Learning from single and paired substitutions in a minibinder against a Sel1 repeat family protein

The target is a Sel1 repeat family protein from Gammaproteobacteria, and the sequence shown may be one domain of it.

Target sequence: MQNNDMAWNDFYLARRLEWGQGMEPDVARAARLYRRAALRGLPEAQEALAFLYATGQGLVQDESMAAKWFGLAAEQGNCAAQHNLGVMYAEGRGVDRDPAQAVQWFHKAARNGSEVARDWLHDTRQSLREQLADAEQVRSTEG

Starting binder, 64 residues: MTKEEEIRLRYEESYYEFSMRVTKQIRQARKEGLSQEEIKELVKVERQKAREEMRKIVKAIEGR

Co-folded model of the target and the binder:
């Protein structure tokens, strides 16, 4: 209970610092507070930290770290993290490119109401269907 | 809902909208061949816009 409260306190202060609510914006300090909350398992903080790693805001850009933190938040059902992890697999950013895994994550995010994930899902499913159709075509011509 | 709770909810909505919008813009920027530094600047500008929008919303809530 106190550990959960501490994570939420760090998360909300990080949000205030990121957005400049009642203070000068300080994204680097926000990133450090998000990290503390993320280490305690708060998926909102894990997603926020991952986004900062992915975009190089307030810390040195590191797409591998972004994918790891998005993964933790996505496993906990965080919609934005599911979407962003899908994007990383679709494009091979921070992880090896894997359109099939991207489709799975986009599907989870879309079920949680993400319109952006539905856009990516359409494009990624089309790419995957083309790959599967090409494989089927090759198998048919060999057989 | 207290004013503080309403403001907190609105910041989370703003973050969500910002994150969704920026993700679409990054996809387009990469298609157009923008560099990582150009993409970082795009994200910084979009966050500044979201901050300005939230300052207006907070001022309106606090004025009620």
């Amino acid at each position: 209970m106190q550990n959960n409260d501490m994570a939420w306190n760090d998360f909300y202060l990080a949000r205030r610092l990121e957005w400049g609510q009642g203070m000068e914006p300080d994204v680097a300090r926000a990133a450090r507070l998000y990290r503390r909350a993320a280490l305690r398992g708060l998926p909102e903080a894990q997603e926020a930290l991952a986004f900062l790693y992915a975009t190089g805001q307030g810390l040195v850009q590191d797409e591998s770290m972004a994918a790891k933190w998005f993964g933790l938040a996505a496993e906990q059902g965080n919609c934005a993290a599911q979407h962003n992890l899908g994007v990383m697999y679709a494009e091979g950013r921070g992880v090896d490119r894997d359109p099939a895994q991207a489709v799975q994550w986009f599907h989870k995010a879309a079920r949680n109401g993400s319109e952006v994930a539905r856009d990516w899902l359409h494009d990624t499913r089309q790419s995957l269907r083309e790959q599967l159709a090409d494989a089927e075509q090759v198998r048919s011509t060999e057989g | 809902m207290t004013k503080e709770e309403e403001i907190r909810l609105r910041y989370e909505e703003s973050y969500y909208e910002f994150s969704m919008r920026v993700t679409k813009q990054i996809r387009q920027a990469r298609k157009e061949g923008l560099s990582q530094e150009e993409i970082k600047e795009l994200v910084k500008v979009e966050r500044q816009k979201a901050r300005e929008e939230m300052r207006k919303i907070v001022k309106a809530i606090e004025g009620r």

Every structure and every binding effect described here was computed, and none was measured.

Round 1 pairs two substitutions, R to Y at position 30 and V to L at position 43. Predicted affinity decreases sharply, so the starting design remains the working design. In that design, binder R30, on helix 1, forms salt bridges with target E63 and E91 and lies against target R93, while binder V43, on helix 2, rests on target T55 and Q57. The variant gives no reliable modelled pose, so its new contacts cannot be described. Tyrosine carries no positive charge to offer the two acids, which may contribute, but the pair does not show how much each change costs.

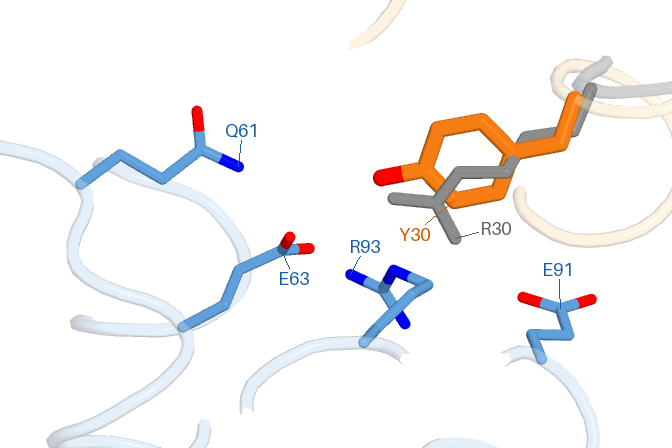
Close-up of R to Y at position 30, laid onto the earlier design's pose, with target residues Q61, E63, E91 and R93; the old side chain is gray, the new one orange and the target's residues blue. Dashes in these pictures mark polar contacts in a single prediction; only those that persist from model to model count as bonds in the text.

Round 2 makes one substitution, Q to L at position 36, and the variant ranks lower in predicted affinity. Binder Q36 sits on helix 2 against target Q61, and L36 still touches the same residue. What changes is the character of the contact: leucine cannot hydrogen-bond, so it is probably a poorer partner for a polar glutamine. Salt bridges from binder K24, R27 and R30 to target D119, D123 and E91 also disappear from the model. The working design keeps Q36.

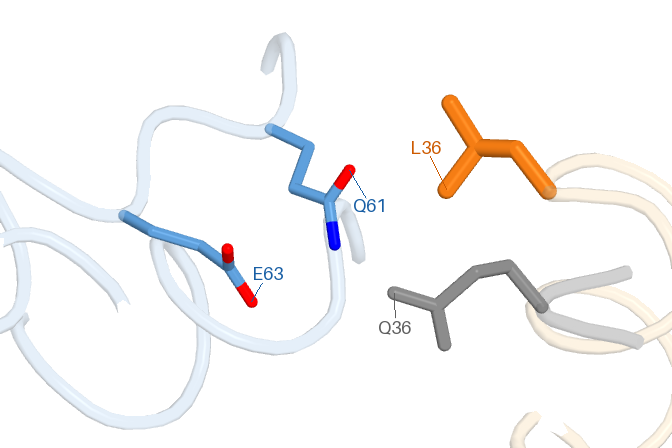
Close-up of Q to L at position 36, with target residues Q61 and E63.

Round 3 returns to position 30 with R to E. The predicted effect is negative, and R30 stays. The new E30 forms a salt bridge with target R93, which had been an awkward like-charged neighbor for the arginine, but it gives up the salt bridges with target E63 and E91. A likely reason for the loss is that a negative side chain here faces two acids and only one arginine.

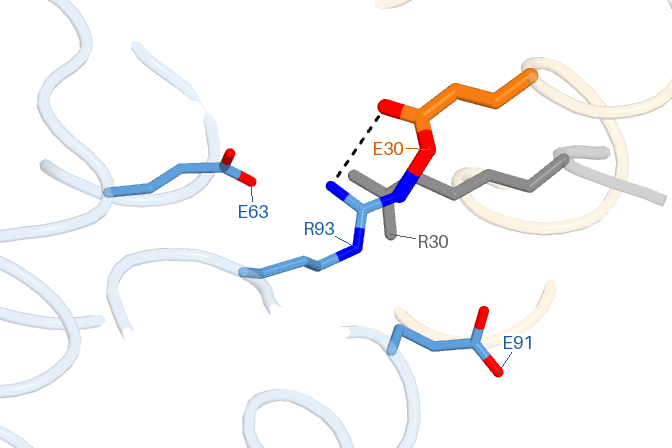
Close-up of R to E at position 30, with target residues E63, E91 and R93.

Round 4 combines Y to S at position 11 with R to V at position 47. The result is a predicted loss, and neither change is kept. On helix 1, binder Y11 lies against target W19 and Q21; S11 keeps only a hydrogen bond to Q21. On helix 2, binder R47 has a salt bridge with target E18, a hydrogen bond to Q57 and contact with both residues, whereas V47 only grazes W19 and Q57. Both replacements are smaller and leave less contact, which probably matters, though the round cannot divide the cost between them.

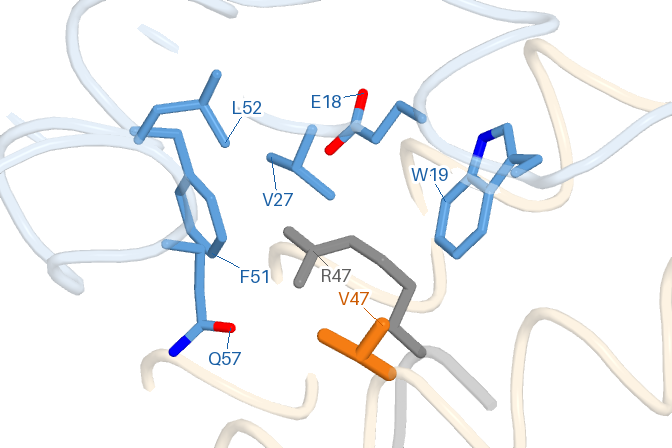
Close-up of R to V at position 47, with target residues E18, W19, V27, F51, L52 and Q57.

Round 5 substitutes R to V at position 27, on helix 1. Predicted affinity increases, and V27 is carried forward into the working design. The arginine had lain against target W120 and formed a salt bridge with target D123. Valine gives up that salt bridge but keeps W120 and adds contact with target E91. The gain may come from placing a nonpolar side chain beside the tryptophan. Binder K24 also loses its salt bridge with target D119, so the improvement comes despite fewer charge pairs.

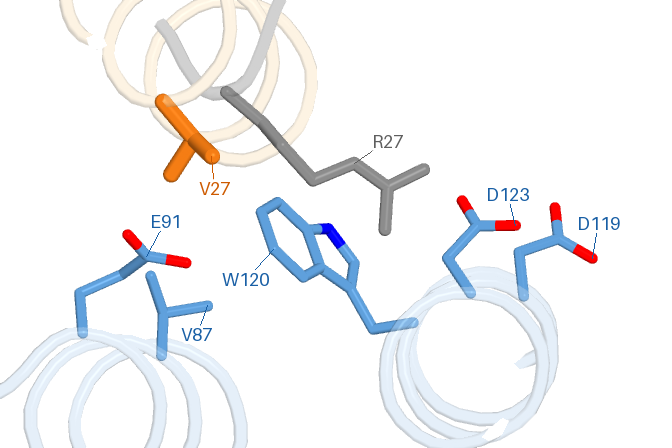
Close-up of R to V at position 27, with target residues V87, E91, D119, W120 and D123.

Round 6 tries Y to H at position 11, and the predicted affinity is essentially unchanged. Histidine keeps its contact with target Q21 but no longer reaches target W19, and binder F18 loses its own contact with W19 in the same model. On contacts alone a drop might be expected, so they do not explain this neutral result. With nothing gained, Y11 stays.

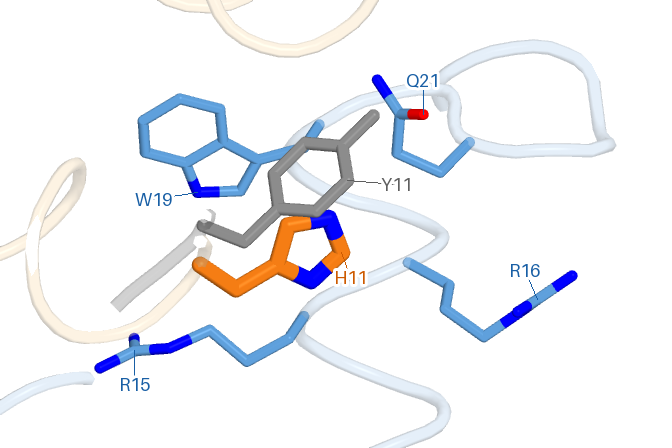
Close-up of Y to H at position 11, with target residues R15, R16, W19 and Q21.

Round 7 places W for R at position 8, near the start of helix 1, and the variant ranks lower. Binder R8 rests on target Y12; W8 does the same and also touches target R15. The new side chain therefore makes more contact, not less, and the contacts offer no clear reason for the predicted loss. R8 is retained.

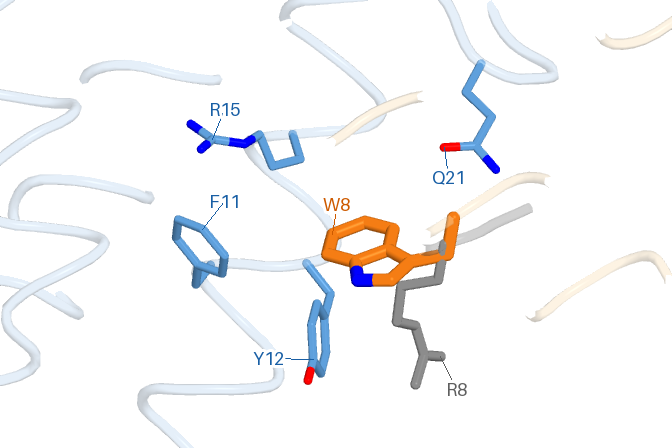
Close-up of R to W at position 8, with target residues F11, Y12, R15 and Q21.

Round 8 brings together Y to Q at position 16 and R to Y at position 47. The predicted effect is positive, and both substitutions join V27 in the working design. On helix 1, Y16 had rested on target A80, which Q16 scarcely reaches. On helix 2, Y47 replaces the arginine's salt bridge to target E18 with a hydrogen bond, keeps contact with E18 and Q57, and adds target F51. An aromatic ring that can also hydrogen-bond plausibly suits this mixed surface, but the two changes were made together, so the gain cannot be assigned to either one.

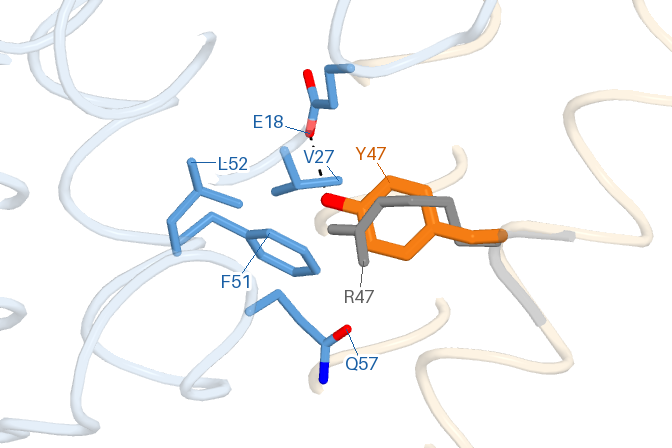
Close-up of R to Y at position 47, with target residues E18, V27, F51, L52 and Q57.

Round 9 changes E to K at position 12 and S to A at position 19, both on helix 1. Predicted affinity decreases greatly, and both changes are dropped. Binder E12 touches target F11 and forms a salt bridge with target R15; K12 has no lasting contact with the target. Binder S19 hydrogen-bonds to target E47 and N84, and A19 keeps only the contact with target F51. Lysine brings a positive charge toward an arginine, and alanine cannot make the serine's hydrogen bonds. Either could contribute, and the pair does not separate them.

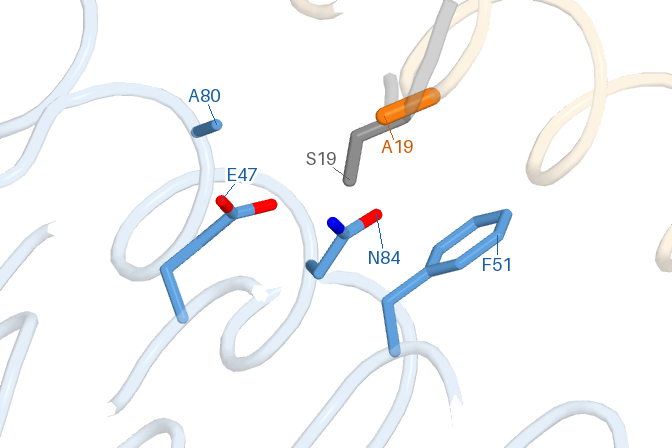
Close-up of S to A at position 19, with target residues E47, F51, A80 and N84.

Round 10 exchanges I for L at position 7 and V for L at position 27. The outcome is a predicted loss, so I7 and V27 remain. Leucine at position 7 grazes target Q21 just as isoleucine did, and L27 touches the same target residues as V27, E91 and W120. Binder M54 loses its contact with target W19. Leucine's different shape may fit less well at one of these sites, but the direct contacts do not show which.

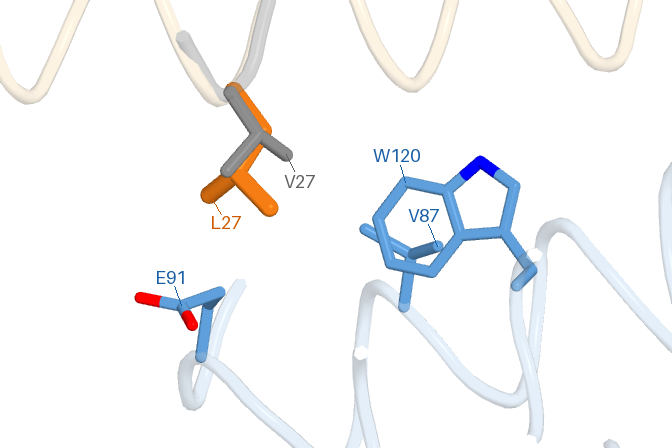
Close-up of V to L at position 27, with target residues V87, E91 and W120.

Round 11 joins M to K at position 20 with R to S at position 51, and the variant ranks far lower. On helix 1, K20 keeps the methionine's contacts with target A80 and H83 and adds V116 and a hydrogen bond to S114. On helix 2, R51 touches target W19 and P25 and hydrogen-bonds to the backbone of E18; S51 instead hydrogen-bonds around W19 and Q21. Several contacts are gained, so a count of them would mislead. One possible cost is the loss of the large arginine's contact with W19 and P25, but the pairing leaves this open. M20 and R51 stay.

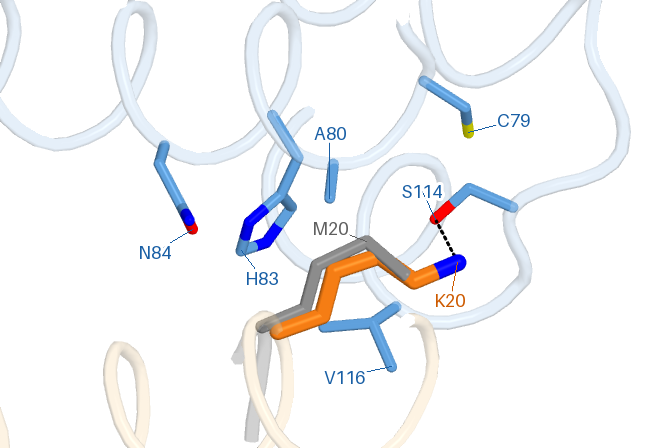
Close-up of M to K at position 20, with target residues C79, A80, H83, N84, S114 and V116.

Round 12 tests P at position 12 in place of E. Predicted affinity decreases, and E12 is kept. The proline holds no steady contact with the target, so the touch on F11 and the salt bridge with R15 are gone. Nearby, binder R8 loses target Y12, Y11 loses W19, and Y15 loses its hydrogen bond to E47. Proline fits poorly within a helix, which probably explains why neighboring residues are affected too.

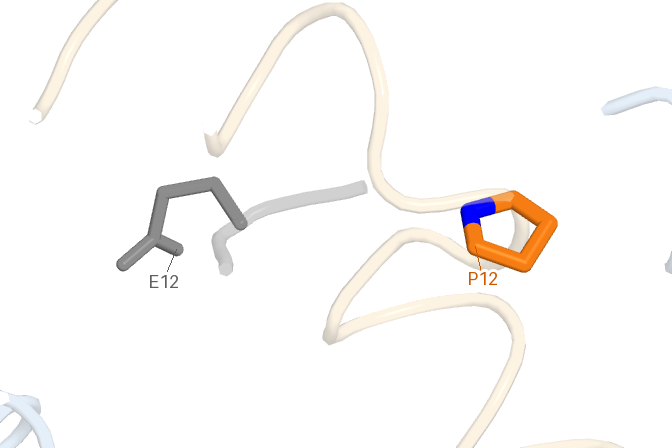
Close-up of E to P at position 12, with the old binder laid onto the new pose and no target residue near enough to be drawn.

Round 13 stays at position 12, with E to Q. The predicted affinity hardly moves. Q12 only brushes target F11, R15 and E44, and the salt bridge with R15 is lost. That bridge therefore appears to contribute little by itself, perhaps because glutamine remains polar and similar in size. E12 remains in the working design.

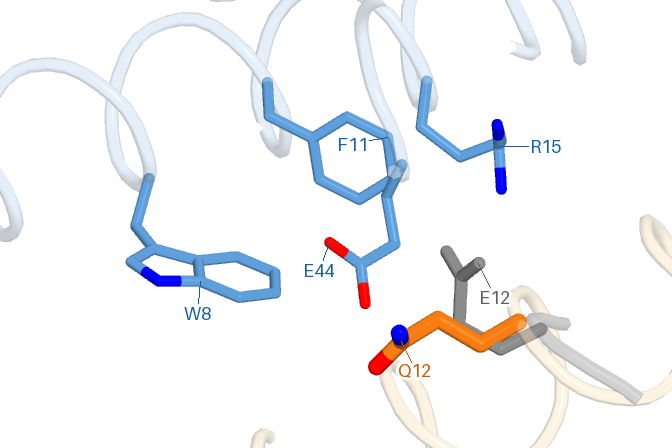
Close-up of E to Q at position 12, with target residues W8, F11, R15 and E44.

Round 14 puts F at position 19 in place of S, and there is a large predicted loss. F19 touches target E47 and F51 but forgoes the serine's hydrogen bonds to E47 and N84. Elsewhere, binder E12 loses contact with target F11, and T23 with V87. The likely problem is a bulky, nonpolar ring where a small polar side chain had fitted. S19 stays.

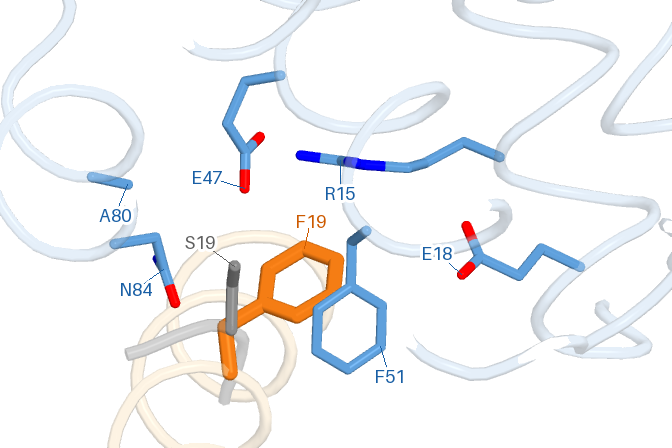
Close-up of S to F at position 19, with target residues R15, E18, E47, F51, A80 and N84.

Round 15 substitutes F to D at position 18, on helix 1. The predicted effect is strongly negative. Binder F18 lies against target W19 and F51, and D18 keeps no steady contact with the target. A charged side chain is a poor replacement for an aromatic one between two aromatic residues, which probably accounts for the drop. F18 is kept.

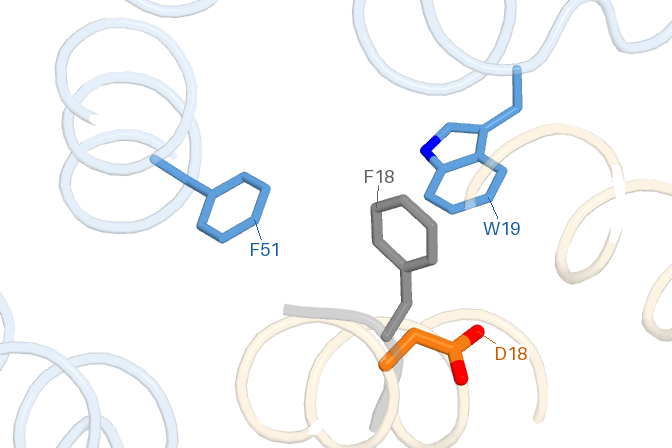
Close-up of F to D at position 18, with target residues W19 and F51.

Round 16 changes K to R at position 44, on helix 2, with no appreciable predicted change. Either side chain merely grazes target Q57, and both are positive, so little difference would be expected. K44 stays.

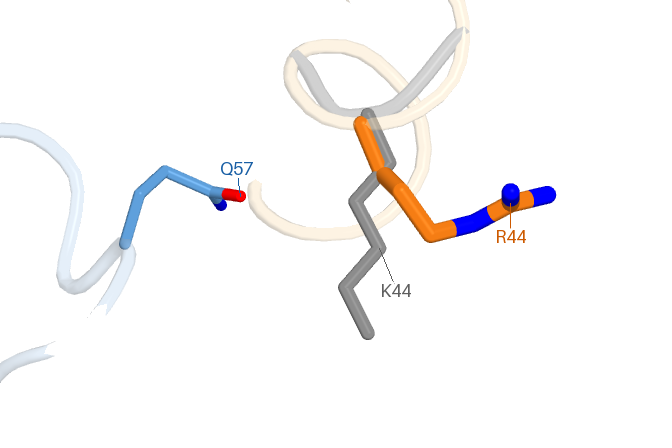
Close-up of K to R at position 44, with target residue Q57.

Round 17 makes the same exchange, K to R, at position 40, and the design again ranks about level. The contact here is a hydrogen bond from the binder's own backbone to target Q57, and it survives. Since the side chain does not make it, the swap probably has little to disturb. K40 stays.

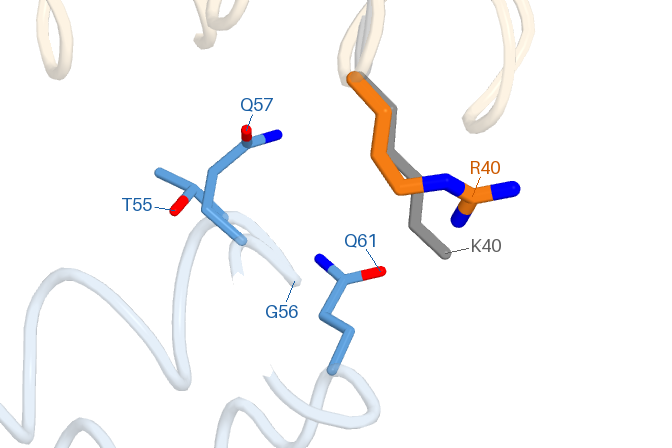
Close-up of K to R at position 40, with target residues T55, G56, Q57 and Q61.

Round 18 combines E to P at position 12 with M to D at position 54. The variant ranks far lower, and neither change is adopted. P12 again lacks steady contact, and Y15 again loses its hydrogen bond to target E47. On helix 2, M54 rests on target W19, while D54 touches nothing steadily. Proline alone brought a smaller predicted loss, so the aspartate probably adds to the damage by replacing a nonpolar contact with a charge.

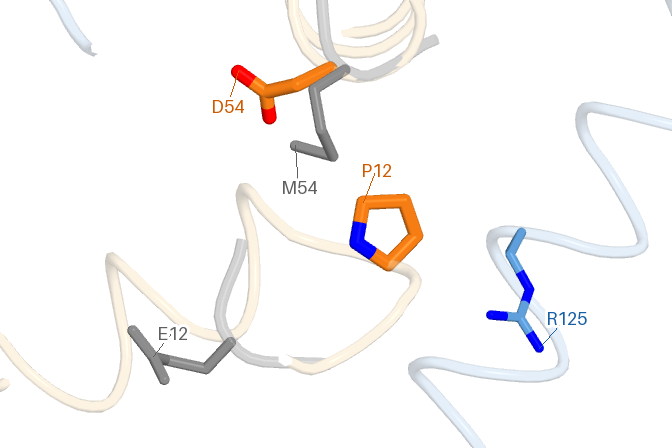
Close-up of E to P at position 12 and M to D at position 54, with the old binder laid onto the new pose and target residue R125.

The overall best is therefore the design from round 8, which carries R to V at position 27, Y to Q at position 16 and R to Y at position 47. It ranks far higher than the starting design in predicted affinity.

Final binder: MTKEEEIRLRYEESYQEFSMRVTKQIVQARKEGLSQEEIKELVKVEYQKAREEMRKIVKAIEGR

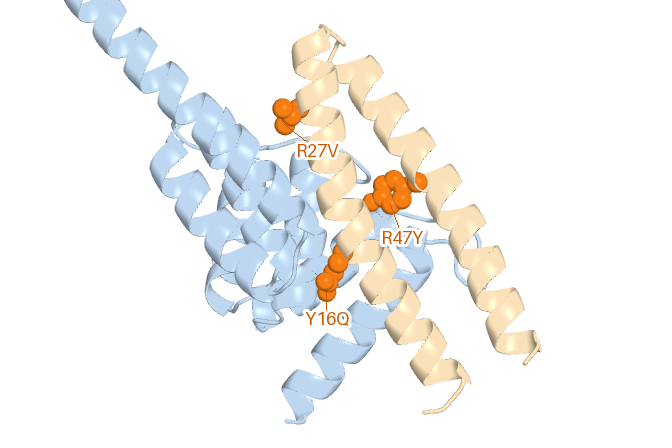
The whole final complex, with the target pale blue, the binder pale orange and the side chains that differ from the start shown as orange spheres.

What this target wants from a binder, as far as the predictions show, is a nonpolar center with well-placed polar groups around it. Target W19 and F51 form that center. The predictions favor an aromatic residue at position 18 and, less certainly, a nonpolar one at 54; a negative charge is the thing to avoid at both. Tyrosine at 47 also reaches F51 while hydrogen-bonding to E18, though its benefit was seen only alongside Q16. Beside target W120, valine at 27 is favored over arginine, and leucine looks less suitable, with doubt because position 7 changed too.

Around the center, position 30 favors a positive side chain facing target E63 and E91. Position 19 favors a small polar one that can hydrogen-bond to E47 and N84; phenylalanine is clearly disfavored, and alanine is suspect. Position 36 favors glutamine over leucine beside Q61. Position 12 accepts glutamate or glutamine, but proline is best avoided and lysine is doubtful. Position 8 favors arginine over tryptophan, for reasons the contacts do not reveal. Histidine is tolerated at 11, and lysine and arginine appear interchangeable at 40 and 44. The losses at 20, 43 and 51 came only in pairs, so the safest course there is to keep the methionine, valine and arginine until each is tested alone.